The target is an antitoxin Xre/MbcA/ParS-like toxin-binding domain-containing protein from Gordonia, or possibly one domain of it. The site is a mostly helical surface with exposed hydrophobic side chains beside charged ones, and the binder is a 115-residue nanobody. All structures and effects on binding here came from a prediction model, so they are plausible estimates and were never measured.

Target sequence: MEGNSFQQAVTASPATMTFTIVDVLSIDTAAAAVGVSDPRTLRNWATGNQNLRQRALVRLTVVFQIVQELQSVLSDLQVRQWFTTINPTLNYRSVLRVLDEDPIEMTAPQLLRYATEFAAQVQAGTAAVRAGDQTIGR

Starting nanobody: QVQLVESGGALVQPGGSLRLSCAASGFNFSELTIRWYRQAPGKEREWVAGMDLKHDMPSYEDSVKGRFTISRDDARNTVYLQMNSLKPEDTAVYYCNVRYGGEYWGQGTQVTVSS

Predicted structure:
């Protein structure tokens, strides 16, 4: 019964994207990632009580896409840490700081590519562990 | 021991109403995110609605918004899905889901909307 039903159910609505990122990142990290100072704004987005401006929608969408990519191979805690940890690849900034400081138009392709590469590295490590665990069953 | 149990599925005519329950025992209820999914025959399971209980934050898939409402009863560790203005395309097995260290699903409850 387990699977990625969550990914299959997600369409592109701002409400469902917000609900998803709050569930995975927790509300404080999600608020930081999308650049809102008051987490109650995310509650309004998730319930459909507030229309998003285009700039907020673009940033929300980028964050959602990153979460979807990472969630396939990481736990919720690990996804949150991916956003918050200082990273040499990002010139010793966290992903959250990059999202705040750099124009989303310039950073979105870089962050999405970084997330994809990170997920691929985790999958390669997971495949090696599963091969080593075959004798145990699972 | 954790458990999710759905109930309330029935046969109902188009335009009718139905209330589903998801009882979530063995969890820290007020900290959960509970989700409703549905699966029609021959189709992929799809998200319908969810409730982030910690933040009291409901969310709905577009095709059900305005017709379906999630509510909570913390004393009974239960989330409800009130379904109004039901249509034949709402016919499906409805599942509740929680992620709590792992992913947990109920057994499902059948909703049939037919003349």
């Amino acid at each position: 019964m387990e699977g990625n039903s969550f990914q299959q159910a997600v369409t592109a609505s701002p409400a469902t994207m917000t609900f998803t990122i709050v569930d995975v990142l927790s509300i404080d990290t999600a608020a930081a990632a999308v650049g809102v100072s008051d987490p109650r704004t995310l509650r309004n987005w998730a319930t459909g009580n507030q229309n998003l401006r285009q700039r907020a929608l673009v940033r929300l969408t980028v964050v959602f896409q990153i979460v979807q990519e990472l969630q396939s191979v990481l736990s919720d805690l690990q996804v949150r840490q991916w956003f918050t940890t200082i990273n040499p690849t990002l010139n010793y900034r966290s992903v959250l700081r990059v999202l705040d400081e750099d124009p989303i138009e310039m950073t979105a392709p870089q962050l999405l590519r970084y997330a994809t590469e990170f997920a691929a590295q985790v999958q390669a490590g997971t495949a090696a562990v599963r091969a080593g665990d075959q004798t145990i069953g699972r | 021991q954790v458990q999710l149990v759905e109930s309330g599925g029935a046969l109902v005519q188009p335009g009718g109403s139905l209330r589903l329950s998801c009882a979530a025992s063995g969890f820290n209820f007020s900290e959960l995110t509970i989700r409703w999914y549905r699966q029609a025959p021959g189709k992929e399971r799809e998200w319908v609605a969810g409730m982030d209980l910690k933040h009291d934050m409901p969310s709905y898939e577009d095709s059900v918004k305005g017709r379906f409402t999630i509510s909570r009863d913390d004393a009974r560790n239960t989330v409800y899905l009130q379904m109004n203005s039901l249509k034949p395309e709402d016919t499906a097995v409805y599942y509740c889901n929680v992620r709590y260290g792992g992913e947990y699903w109920g057994q499902g409850t059948q909703v049939t909307v037919s003349s």

Numbering runs sequentially along each chain, without an antibody scheme, and every mutation is in the nanobody. At the start, its CDR1 and CDR3 met the target's D23, while CDR2 lay across the target's F19, V22, I27, R43, A46 and T47.

The first mutant combined D56N and R99Q. D56 in CDR2 had a salt bridge and a backbone hydrogen bond with the target's R43, and R99 in CDR3 had salt bridges to the target's D23 and D76. The mutant was predicted to bind far worse than the start, with no reliable pose. Both amides are neutral, so lost charge pairing was a likely cause, though the two effects could not be separated.

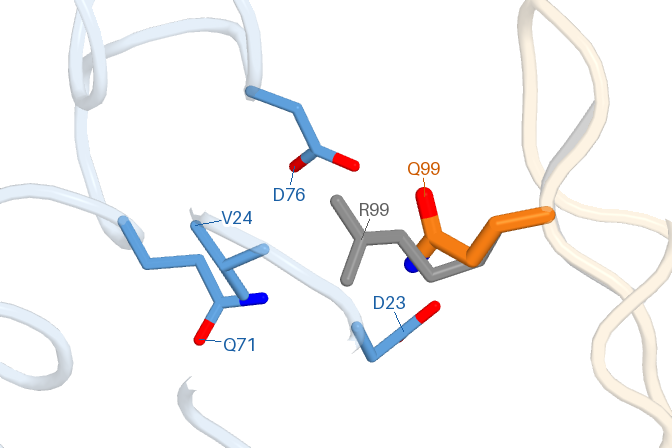
R99Q overlaid on the earlier pose near target D23 and D76, with the old side chain gray, the new one orange and target residues blue. Only one of the repeated predictions is pictured each time, with dashes for its possible hydrogen bonds; the text follows the consensus of the predictions, so the two can differ.

Next came G50E, P58K and R99E, all in the starting design. In CDR2, G50 grazed the target's F19 and P58 rested on its T47, while R99 bridged the two aspartates. The set was predicted to destabilize the complex severely, and the nanobody could not be placed with confidence. A glutamate facing D23 and D76 would presumably be repelled, although either CDR2 mutation could also have hurt.

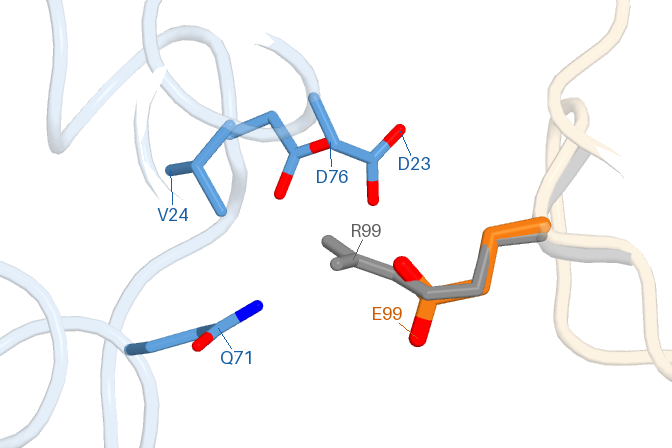
R99E overlaid on the earlier pose near target D23, V24, Q71 and D76.

R35N and P58T replaced a CDR1 arginine paired with the target's D23 and the proline against its T47. Predicted binding was much worse. The pose shifted, leaving N35 brushing the target's F19 and T58 brushing F19, A46 and T47. The nanobody's H55 gained packing on target V22, which probably could not make up for the missing salt bridge.

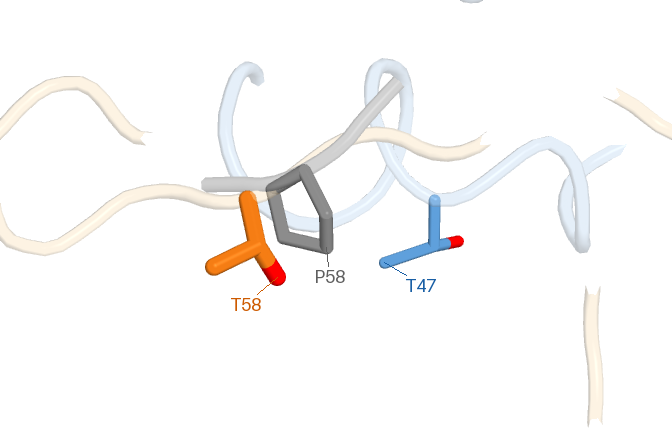
P58T beside target T47.

Still on the starting design, T33N was paired with M57V. T33 in CDR1 packed against the target's F19 and D23 and hydrogen-bonded to D23, while M57 in CDR2 covered target F19, V22, R43 and A46. This mutant was predicted to bind far worse and gave no trustworthy pose. Asparagine lacks threonine's methyl group and valine lacks methionine's reach, so either might have spoiled the fit.

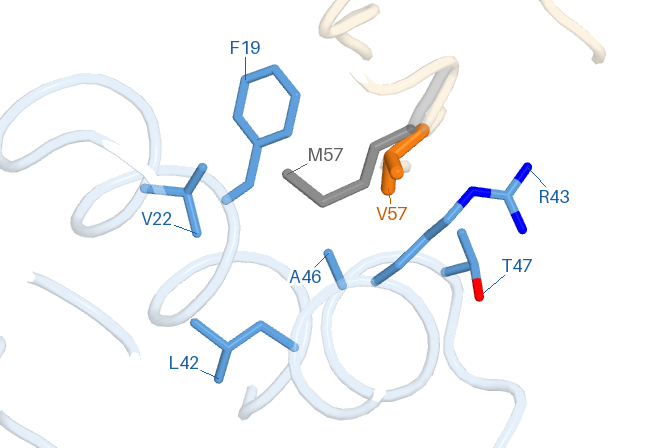
M57V overlaid on the earlier pose among target F19, V22, R43 and A46.

G50T and E103R changed the glycine near the target's F19 and a CDR3 glutamate with no stable contact. They were predicted to destabilize the complex strongly, with no dependable pose. The old contacts explained little, though there may have been no room for a side chain at 50.

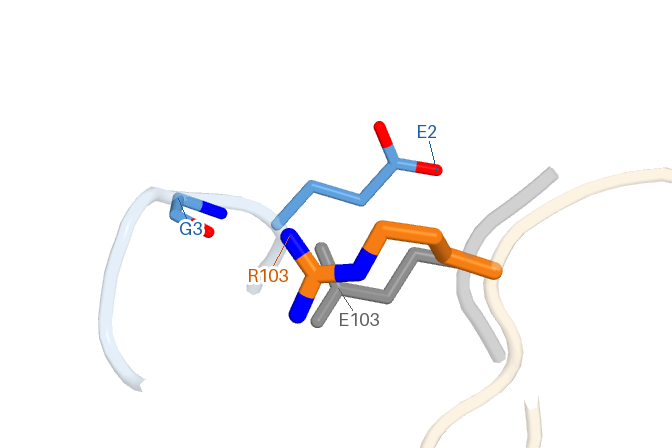
E103R overlaid on the earlier pose, with target E2 and G3.

The next mutant carried D52L and R99K. D52 in CDR2 only skimmed the target's F19 and V22, and R99 paired with D23 and D76. The combination was predicted to bind better and became the best design so far. L52 packed against target F19, V22 and D23, while K99 kept both salt bridges and also packed on D23. The nanobody's R35 now lay against F19, and its W47 and M57 no longer did. Removing a carboxylate from beside a hydrophobic patch and another acid plausibly helped, but the lysine may have contributed too.

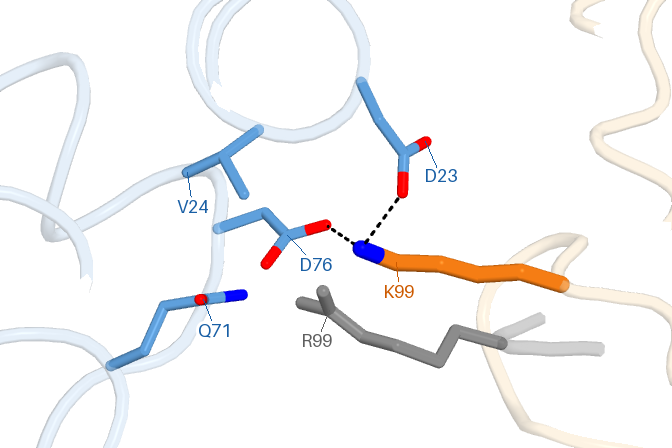
R99K near target D23, V24, Q71 and D76.

R35I, D56T and S59E were added to that design. R35 contacted the target's F19 and D23, and D56 by now only grazed R43. S59 in CDR2 packed on target F19 and hydrogen-bonded to the backbone of A15 and A46. The mutant was predicted to bind much worse. It docked differently, with I35 against target D102, P103 and M106, T56 hydrogen-bonded to Q110, and E59 against M106 and P109. Giving up a salt bridge and the serine's hydrogen bonds together probably left too little holding the original site.

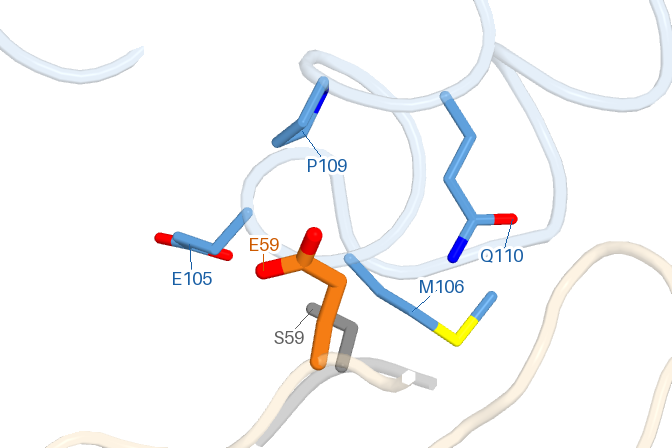
S59E near target E105, M106, P109 and Q110, with the old binder overlaid on the new pose.

L52I and E103Y were also tried on the D52L/R99K design. L52 sat against the target's F19, V22 and D23, whereas E103 had no lasting partner. The pair was predicted to stabilize the complex and was carried forward. I52 kept the same neighbors, Y103 lightly touched target Q71, and the nanobody's M57 gained packing on target I27. Isoleucine may have fitted better, or losing an acid near this acidic site may have helped, but the contacts did not settle it.

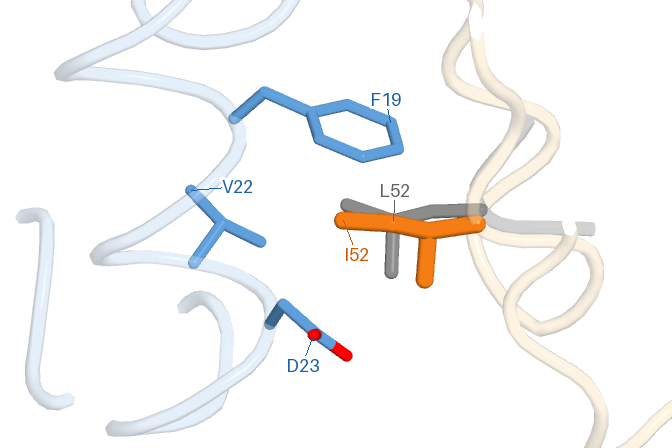
L52I beside target F19, V22 and D23.

I34V, I52N and P58T followed. I34 in CDR1 made no steady contact, I52 covered the target's F19, V22 and D23, and P58 leaned on T47. Predicted binding was about the same, so the best design so far stayed. V34 still had no partner, N52 packed only on F19, and T58 made glancing contacts. The nanobody's M57 and K65 lost packing on target I27 and G48, respectively. Possibly in compensation, its H55 reached target V22 and S26, and its Y37 reached target F6.

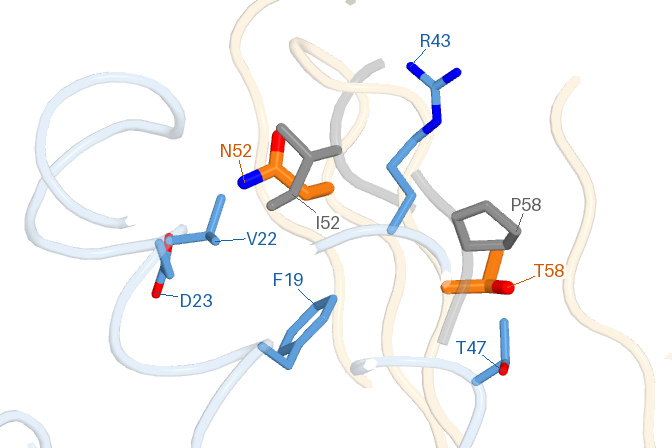
I52N and P58T among target F19, V22, D23, R43 and T47.

Another mutant combined I52N and P58T, at those same contacts, with M57V. In the best design so far, M57 spanned the target's V22, I27, L42, R43 and A46. The complex was predicted to be about as stable as before, and the mutations were not kept. V57 packed only on R43 and N52 touched its neighbors lightly, but the nanobody's H55 gained V22 packing and hydrogen bonds to target S26 and the I27 backbone. Methionine thus seemed dispensable here, which cast suspicion on T33N in the earlier T33N/M57V mutant.

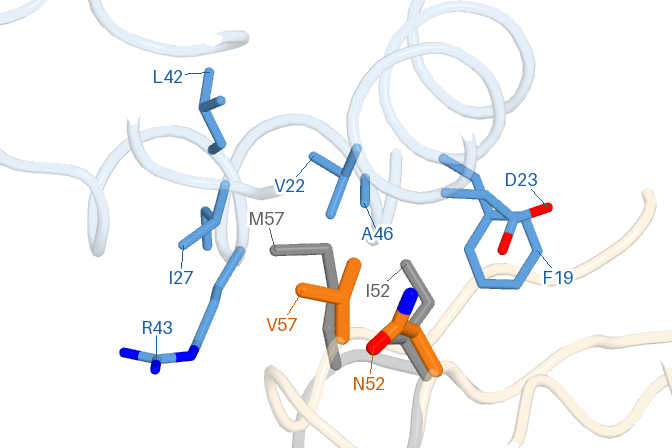
M57V and I52N among target F19, V22, D23, I27 and R43.

T33N, M57S and K99Y then replaced the threonine on the target's F19 and D23, that same methionine, and the lysine bridging D23 and D76. They were predicted to destabilize the complex greatly, and no convincing pose emerged. Disturbing two partners of D23 at once was a likely cause, though the small, polar serine could have added to it.

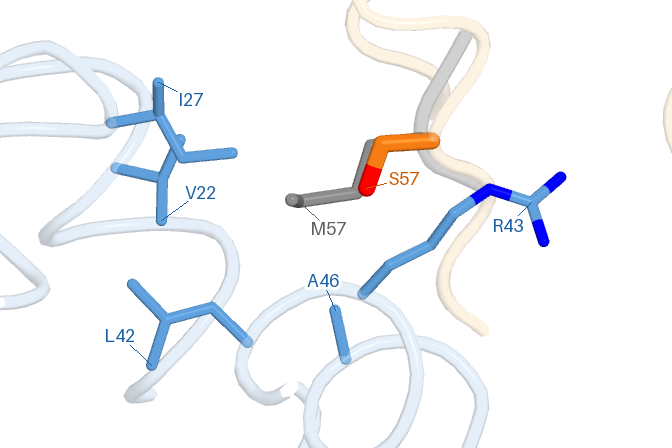
M57S overlaid on the earlier pose near target V22, I27, L42, R43 and A46.

I52Y and S59L altered the isoleucine on the target's F19, V22 and D23 and the serine that packed on F19 and A46 and hydrogen-bonded to the A46 backbone. The prediction was for far worse binding, without a credible pose. Both replacements are bulkier and may have crowded F19, and leucine has no hydroxyl for that hydrogen bond.

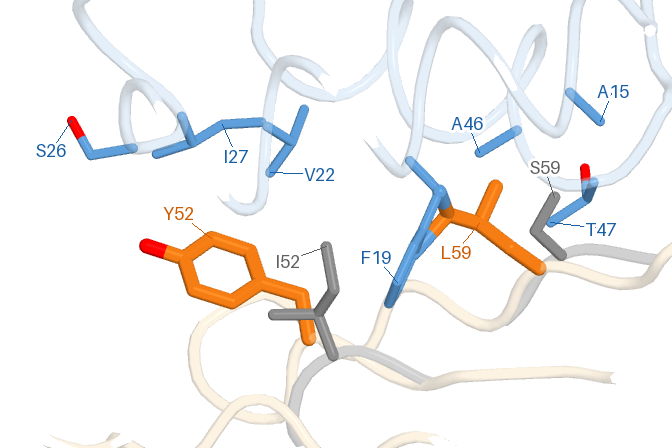
S59L and I52Y among target A15, F19, V22, A46 and T47.

S59T, K99N and Y103R changed that serine, the lysine between the target's aspartates and the tyrosine grazing its Q71. This mutant was predicted to bind worse. T59 preserved the F19 packing and A46 hydrogen bond, while R103 found no steady partner. N99 managed only a hydrogen bond to D76, making the lost salt bridges the likeliest explanation.

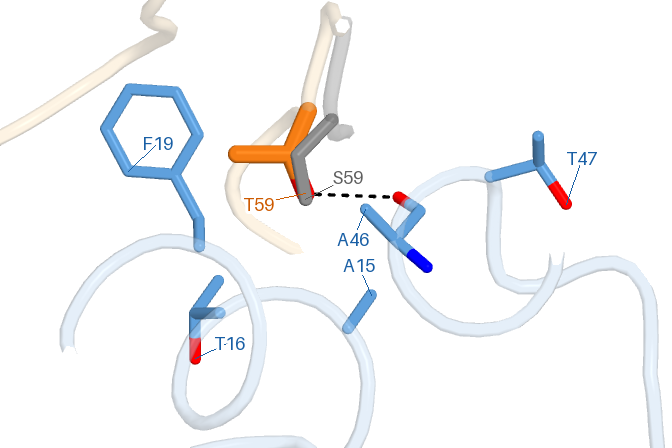
S59T near target A15, T16, F19, A46 and T47.

I52N and P58T were then tested by themselves, replacing the isoleucine on the target's hydrophobic patch and the proline on its T47. Predicted binding was essentially unchanged, and the best design so far stood. N52 retained only F19, T58 grazed F19, A46 and T47, and the nanobody's M57 traded target I27 for F19. Since the versions with I34V or M57V had fared similarly, neither extra mutation seemed to matter much. The tolerance of T58 also pointed to R35N as the problem in the R35N/P58T mutant.

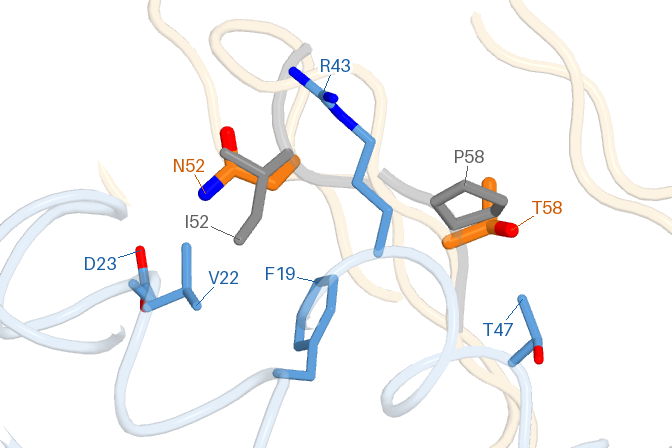
I52N and P58T near target F19, V22, D23, R43 and T47.

L32I, M57V and P58I went into the same parent. L32 in CDR1 had no steady contact, M57 stretched across the target's V22, I27, L42, R43 and A46, and P58 sat on T47. The mutant was predicted to bind better and was kept. I32 still had no partner, V57 and I58 touched the target only lightly, and the nanobody's K65 lost its packing on target G48. The contacts did not explain the gain, although the three beta-branched residues may have favored a suitable loop shape.

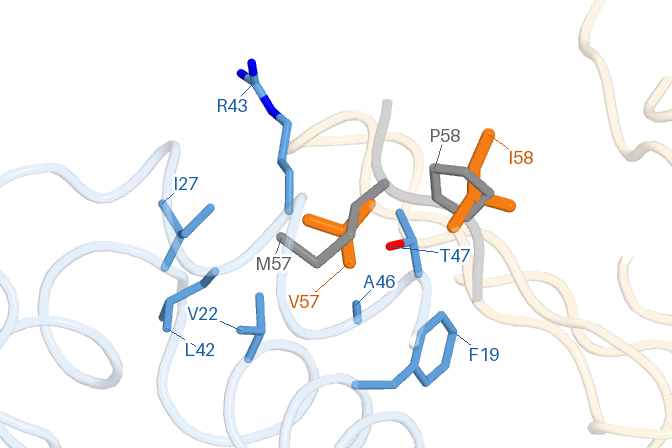
M57V and P58I among target F19, V22, I27, R43, A46 and T47.

That mutant was the best overall. It differed from the start by L32I, D52I, M57V, P58I, R99K and E103Y, and was predicted to bind far better, with a confidently modelled interface.

Final nanobody: QVQLVESGGALVQPGGSLRLSCAASGFNFSEITIRWYRQAPGKEREWVAGMILKHDVISYEDSVKGRFTISRDDARNTVYLQMNSLKPEDTAVYYCNVKYGGYYWGQGTQVTVSS

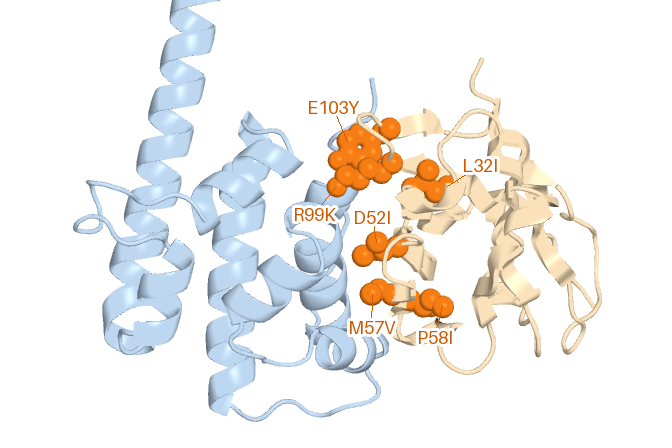
The final complex, with the target pale blue, the binder pale orange and side chains that differ from the start as orange spheres.

For this target, the predictions favored surrounding its D23 with the nanobody's R35, a hydrogen-bonding T33 and a positive residue at 99, best seen with lysine, that also reached target D76. Against target F19 and V22, they favored a medium-sized uncharged side chain at 52, with isoleucine in the best design and asparagine tolerated alongside P58T. Position 59 suited a small hydroxyl that could bond to the target's A46 backbone. The nanobody's H55, never mutated, hydrogen-bonded to target S26, I27 and R43, and its framework K65 to the G48 backbone. Positions 57 and 58 were more permissive and accepted valine and isoleucine. The things to avoid, with the caveat that all were tested in combinations, were losing the positive charge at 35 or 99, asparagine at 33, a side chain at 50, an aromatic ring at 52, and leucine or glutamate at 59.